Changing an antibody's interface with a helix-turn-helix protein

The target is a helix-turn-helix type 11 domain-containing protein from Prevotellaceae.

Target sequence: MELRNEIHRLNSLHRLIKMCNTGSPDELAHKLHISKRHLYNVLDDLRALGAKIDYSRSDYTFYYTNSFELHLVLII

Starting antibody Fv: VH: EVQLVESGGGLVQPGGSLRLSCAASGFTFSFYAMSWVRQAPGKGLEWVSVIYSDGRAYYADSVKGRFTISRHNSKNTLYLQMNSLRAEDTAVYYCARGGKFFDVWGQGTTVTVSS VL: DIVMTQSPSFLSASVGDRVTITCRASQGIDKMLAWYQQKPGKAPKLLIYAASYLQSGVPSRFSGSGSGTEFTLTISSLQPEDFATYYCQQGYDSSSLTFGQGTKLEIK

All structures and binding outcomes here are computational estimates, and none has been measured.

Trial 1 makes H:Tyr32Gln, H:Ser53Tyr and L:Tyr53Asn (H: and L: mark the heavy and light chains, each numbered sequentially, and target residues have no prefix). In the starting design, H:Tyr32 lies against Asn21, H:Ser53 hydrogen-bonds to Glu27, and L:Tyr53 touches Lys18 and bonds to the Phe68 backbone. The variant ranks worse, and its placement on the target is uncertain. Lost aromatic surface or crowding near Glu27 could be responsible. The starting design remains the current lead.

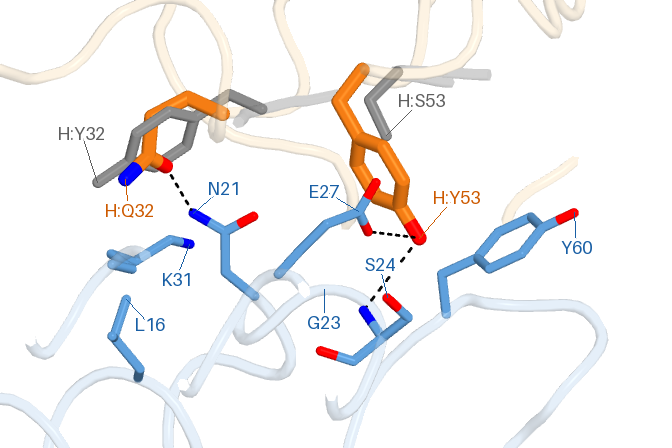
H:Ser53Tyr and H:Tyr32Gln near Asn21 and Glu27, with old side chains gray, new ones orange and target residues blue. Each close-up shows one of several predicted models, with close polar atoms joined by dashes; the text goes by what most predictions agree on, which may be fewer bonds.

Trial 2 combines L:Tyr49Gln, L:Ala50Trp and L:Tyr92Asp. The framework residue L:Tyr49 rests on Lys18 and Met19, L:Ala50 grazes Lys18, and L:Tyr92 has no lasting contact. By the model, this design is far less likely to bind. No reliable pose emerges, but glutamine may be a poor substitute for a ring that covers methionine and the hydrocarbon stem of lysine.

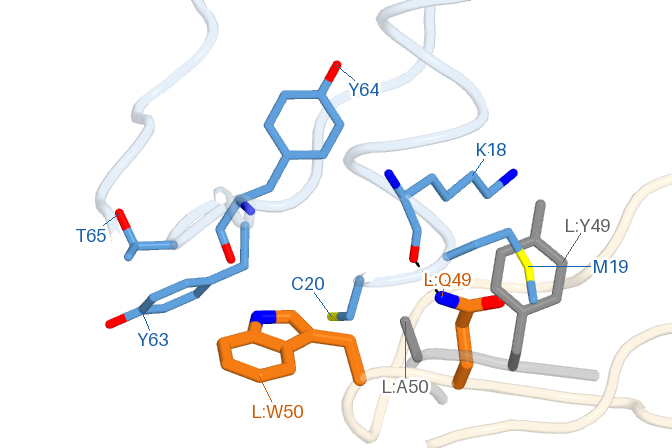
L:Tyr49Gln and L:Ala50Trp beside Lys18, Met19 and Cys20.

Trial 3 tests H:Phe31Asp, H:Asp54Asn and L:Lys31Phe. H:Phe31 contacts the target's His30 and Lys31, H:Asp54 hydrogen-bonds to Tyr60, and L:Lys31 bonds to Ser67. The ranking is about the same, so the current lead stays. H:Asp31 loses His30 but keeps a backbone hydrogen bond to Lys31, H:Asn54 only brushes Glu27 and Tyr60, and L:Phe31 meets Thr65 and Asn66. Gains and losses may cancel.

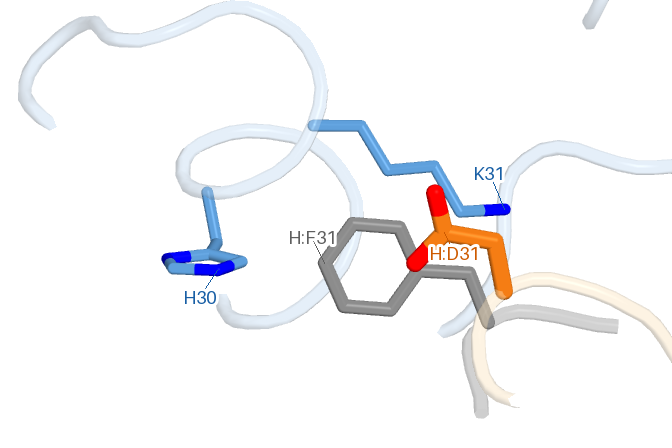
H:Phe31Asp with the target's His30 and Lys31.

Trial 4 introduces H:Tyr52Phe, H:Tyr58Ser and L:Tyr92Phe. In CDR-H2, H:Tyr52 leans on Asp59 and H:Tyr58 skims Ser58, while L:Tyr92 in CDR-L3 has no regular partner. The modelled interface improves, and this becomes the current lead. H:Phe52 still meets Asp59, H:Ser58 makes no persistent contact, and L:Phe92 just reaches Asp59. These small differences do not explain the gain.

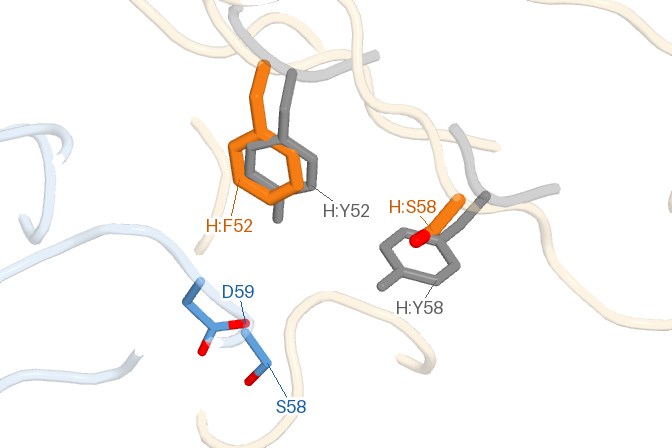
H:Tyr52Phe and H:Tyr58Ser next to the target's Ser58 and Asp59.

Trial 5 makes H:Ser53His, L:Lys31His and L:Ser94Arg, replacing residues that hydrogen-bond to Glu27, Ser67 and Asp59, respectively. The result ranks far worse and cannot be placed with confidence. Arginine near Asp59 looks attractive by charge alone, but the serines may occupy spaces that only a short side chain fits well.

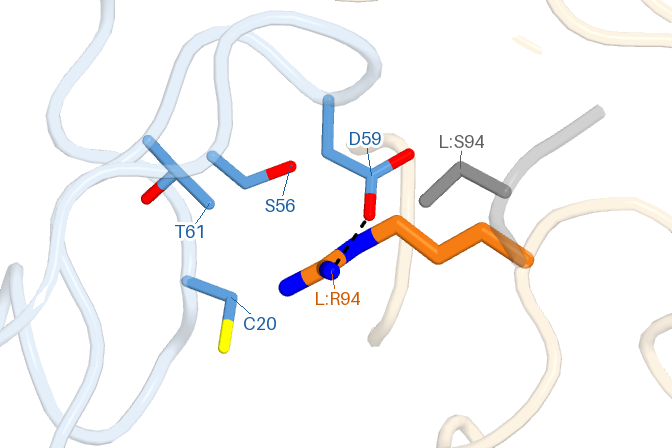
L:Ser94Arg near Ser56, Asp59 and Thr61.

Trial 6 brings in H:Arg56Tyr, H:Phe101Trp and L:Ala50Tyr. H:Arg56 touches Tyr60 and bonds to the Ser58 backbone, H:Phe101 in CDR-H3 sits on Met19, and L:Ala50 grazes Lys18. The modelled interface deteriorates sharply, leaving no dependable pose. One possibility is that the larger side chains overfill the space around Lys18 and Met19.

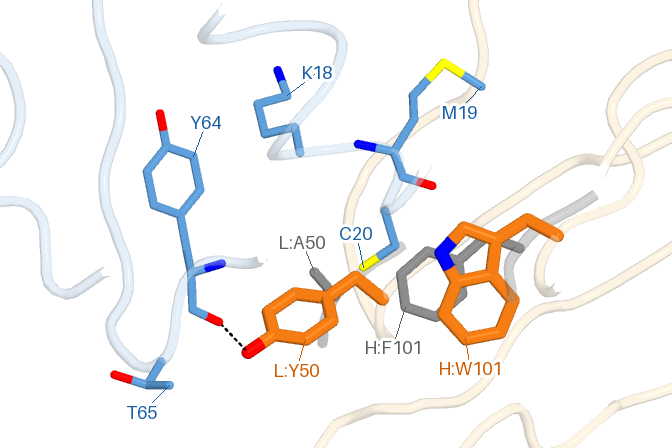
H:Phe101Trp and L:Ala50Tyr around Lys18, Met19 and Cys20.

Trial 7 combines H:Lys100Ser, L:Tyr49Ala and L:Tyr53Leu. H:Lys100 forms a salt bridge with Asp59 and touches Cys20 and Thr61, while the tyrosines together cover Lys18, Met19 and Phe68. Binding becomes far less likely, by the model, and the new contacts are uncertain. Serine cannot form the salt bridge and both rings are gone, so any of these losses could matter.

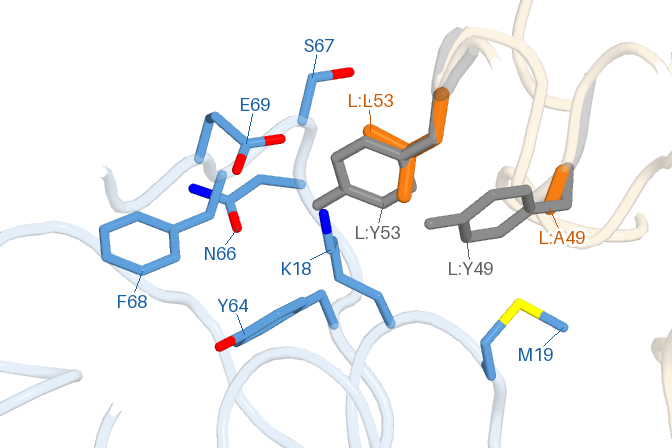
L:Tyr53Leu and L:Tyr49Ala, laid onto the earlier design's pose, near Lys18, Met19 and Phe68.

Trial 8 tests H:Tyr32Trp, H:Asp54Asn and H:Gly99Pro. H:Tyr32 contacts Asn21, H:Asp54 now only brushes Tyr60, and H:Gly99 has no stable contact. The design ranks better and takes over as the current lead. H:Trp32 and H:Pro99 both rest against Asn21, and the H:Ala33 backbone gains a hydrogen bond to it, although H:Ser53 loses its bond to Glu27. A closer fit around Asn21 may contribute, but no mutation can be credited alone.

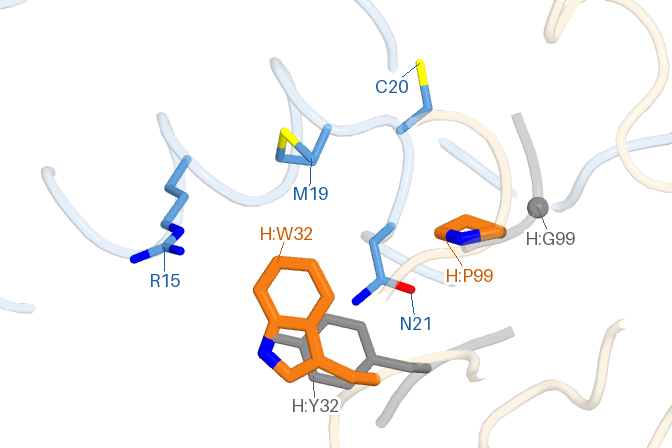
H:Tyr32Trp and H:Gly99Pro with Arg15, Met19 and Asn21.

Trial 9 makes H:Phe31Trp, L:Ser52Thr and L:Tyr53His. H:Phe31 lies on the target's Lys31, L:Ser52 skims Ser67, and L:Tyr53 contacts Lys18 and Phe68. The modelled interface deteriorates. H:Trp31 reaches further, to Ser12, Leu16 and Leu32, but L:Thr52 has no regular partner and L:His53 turns to Asn66 and Ser67. Losing this position's hold on Lys18 may outweigh the added heavy-chain contacts.

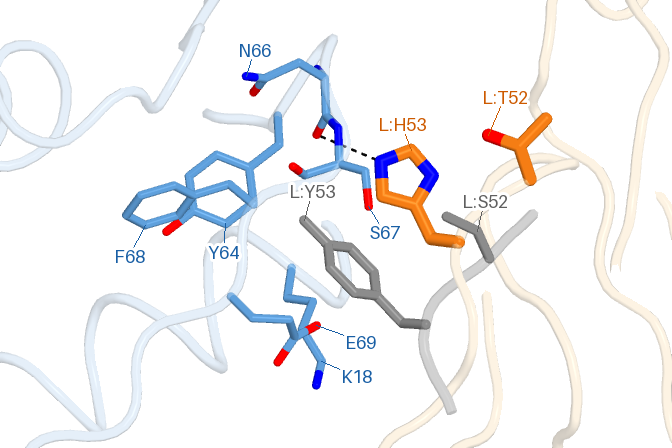
L:Tyr53His and L:Ser52Thr near Lys18, Asn66, Ser67 and Phe68.

Trial 10 introduces H:Ser53Phe, L:Tyr49Arg and L:Ser94Phe. In the current lead, H:Ser53 grazes Lys31, L:Tyr49 covers Lys18 and Met19, and L:Ser94 bonds to Asp59. This combination ranks far worse. H:Phe53 meets Glu27 and Lys31, and L:Phe94 touches Asp59 without the hydrogen bond. L:Arg49 gains a salt bridge to Glu69 but puts its positive charge beside Lys18, and both it and H:Phe101 lose Met19. Repulsion and poorer hydrophobic packing plausibly cost more than the salt bridge returns.

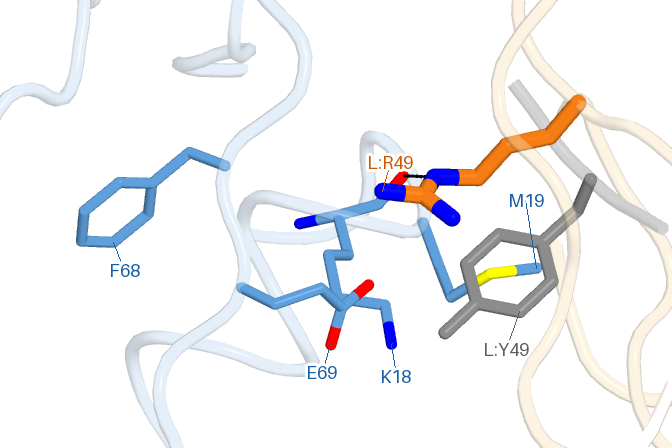
L:Tyr49Arg among Lys18, Met19, Phe68 and Glu69.

Trial 11 joins the reversions H:Trp32Tyr and H:Asn54Asp to H:Ala33Gly. H:Trp32 and the H:Ala33 backbone engage Asn21, while H:Asn54 lightly touches Glu27. The model finds the variant less likely to bind. H:Tyr32 keeps Asn21 and H:Asp54 brushes Tyr60, but H:Gly33 loses the backbone bond. Glycine may make CDR-H1 too flexible, though the reversions could also play a part.

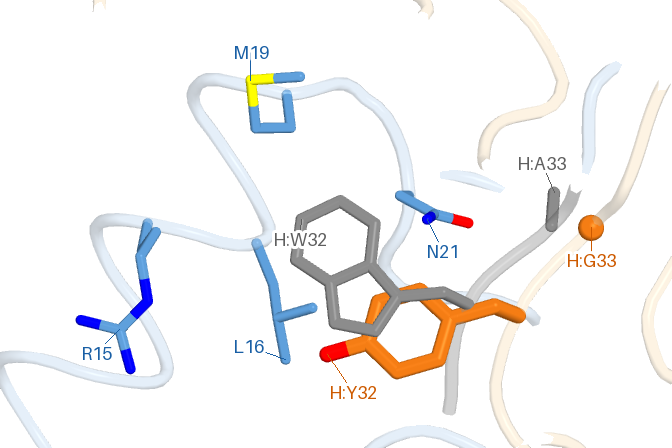
H:Trp32Tyr and H:Ala33Gly beside Leu16, Met19 and Asn21.

Trial 12 tests H:Phe31Leu, L:Tyr53Lys and L:Phe92Glu. H:Phe31 rests on Lys31, L:Tyr53 spans Lys18 and Phe68, and L:Phe92 just reaches Asp59. The design ranks worse. H:Leu31 contacts Leu16, Lys31 and Leu32, while L:Lys53 leaves its former partners for the Asn66 backbone, and L:Met32 loses Cys20. Like charges may be the problem, since lysine is introduced near Lys18 and glutamate near Asp59.

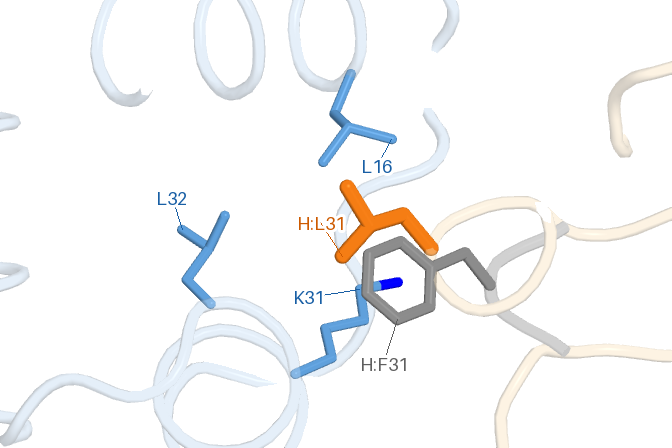
H:Phe31Leu with the target's Leu16, Lys31 and Leu32.

Trial 13 combines H:Trp32Tyr, H:Pro99Gly and L:Phe92Leu. Both heavy-chain residues sit against Asn21, and L:Phe92 skims Asp59. The modelled likelihood of binding hardly changes, and the current lead is kept. H:Tyr32 holds Asn21, H:Gly99 only grazes it, and the H:Ala33 bond disappears. In possible compensation, H:Phe52 gains Asp59 and Tyr60, and H:Ser53 bonds to Glu27 again. The tryptophan, the proline and that backbone bond therefore appear dispensable in this setting.

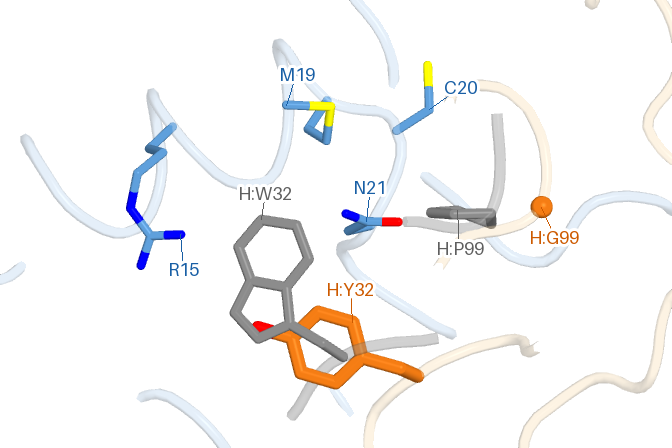
H:Trp32Tyr and H:Pro99Gly near Met19, Cys20 and Asn21.

Trial 14 makes H:Phe31Gln, H:Arg56Ile and L:Tyr49Asp. H:Phe31 touches Lys31, H:Arg56 lies along Tyr60, and L:Tyr49 covers Lys18 and Met19. The modelled interface deteriorates greatly, with no trustworthy pose to inspect. Aspartate could complement the charge of Lys18, but as with the other replacements of L:Tyr49, the missing ring may matter more.

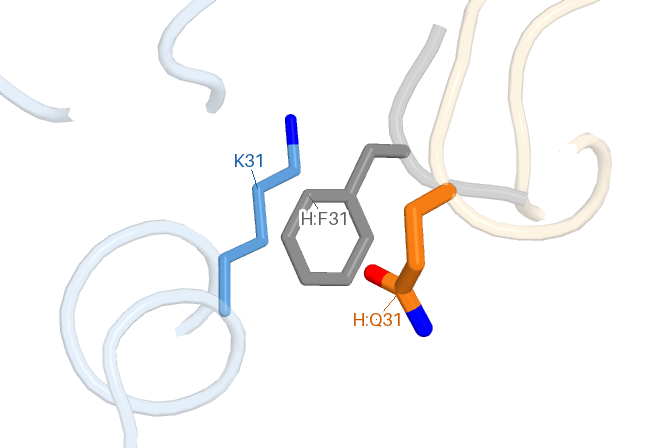
H:Phe31Gln, laid onto the earlier design's pose, beside the target's Lys31.

Trial 15 introduces H:Phe31Leu, H:Arg56Asp and L:Tyr53Ser. Beforehand, H:Phe31 contacts Lys31, H:Arg56 contacts Tyr60, and L:Tyr53 spans Lys18 and Phe68. The variant is more likely to bind, by the model, and becomes the current lead. The pose shifts: H:Leu31 settles against Glu27, His30 and Lys31, and H:Trp32 gains Leu16 and Lys31. H:Asp56 hydrogen-bonds to Tyr60, and L:Ser53 to Lys18. These short polar side chains may let the antibody seat differently. H:Phe31Leu also appears in trial 12, which ranks worse, so any benefit from it depends on the accompanying mutations.

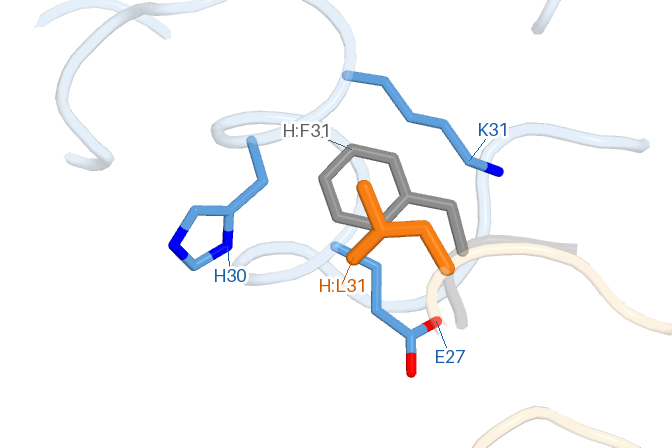
H:Phe31Leu near Glu27, His30 and Lys31, with the old binder laid onto the new pose.

Trial 16 tests H:Ser53Thr, H:Gly98Phe and H:Phe101Asn. H:Ser53 bonds to Glu27, H:Gly98 brushes Asn21, and H:Phe101 sits on Met19. The variant ranks far worse, and its pose is unresolved. Asparagine is probably a poor partner for methionine, and added bulk at the other positions may disturb the loops.

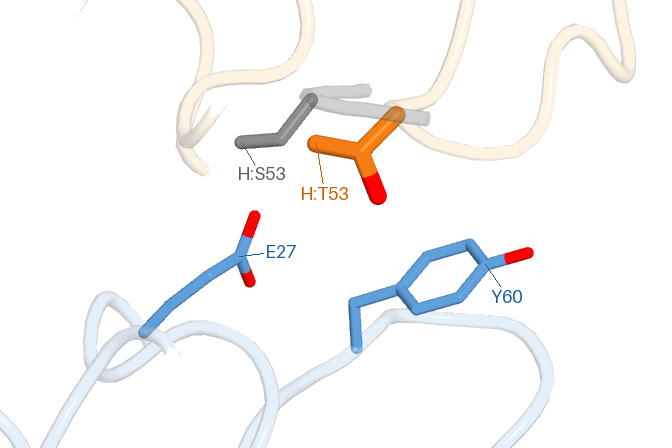
H:Ser53Thr with Glu27 and Tyr60.

The best design overall comes from trial 15. It ranks far better than the start, and its interface is predicted with confidence. It carries H:Tyr52Phe, H:Tyr58Ser and L:Tyr92Phe from trial 4, H:Tyr32Trp, H:Asp54Asn and H:Gly99Pro from trial 8, and H:Phe31Leu, H:Arg56Asp and L:Tyr53Ser from trial 15.

Final antibody Fv: VH: EVQLVESGGGLVQPGGSLRLSCAASGFTFSLWAMSWVRQAPGKGLEWVSVIFSNGDASYADSVKGRFTISRHNSKNTLYLQMNSLRAEDTAVYYCARGPKFFDVWGQGTTVTVSS VL: DIVMTQSPSFLSASVGDRVTITCRASQGIDKMLAWYQQKPGKAPKLLIYAASSLQSGVPSRFSGSGSGTEFTLTISSLQPEDFATYYCQQGFDSSSLTFGQGTKLEIK

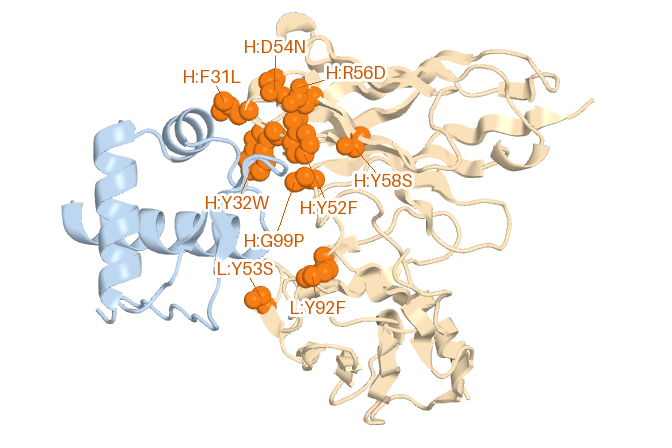
The whole final complex, with the target pale blue, the binder pale orange and side chains that differ from the start as orange spheres.

Because the mutations come in groups, the preferences at single positions are inferences. The predictions favor aromatic cover for Lys18 and Met19, supplied by L:Tyr49 and H:Phe101, and every variant that replaces either ranks far worse. At Asp59 they favor the positive charge of H:Lys100 alongside the small hydrogen-bonding L:Ser94, with the ring of H:Phe52 nearby.

Around this core, the predictions favor a small serine at H:53 facing Glu27, hydrophobic side chains at H:31 and H:32 against the Lys31 helix and Asn21, and short polar groups at H:54 and H:56 that bond to Tyr60. At L:53, the favored designs stay in touch with Lys18, through either tyrosine or serine. The changes to avoid are added bulk at H:53, L:50 and L:94, like charges beside Lys18 or Asp59, and new peripheral contacts that come at the expense of packing around Met19.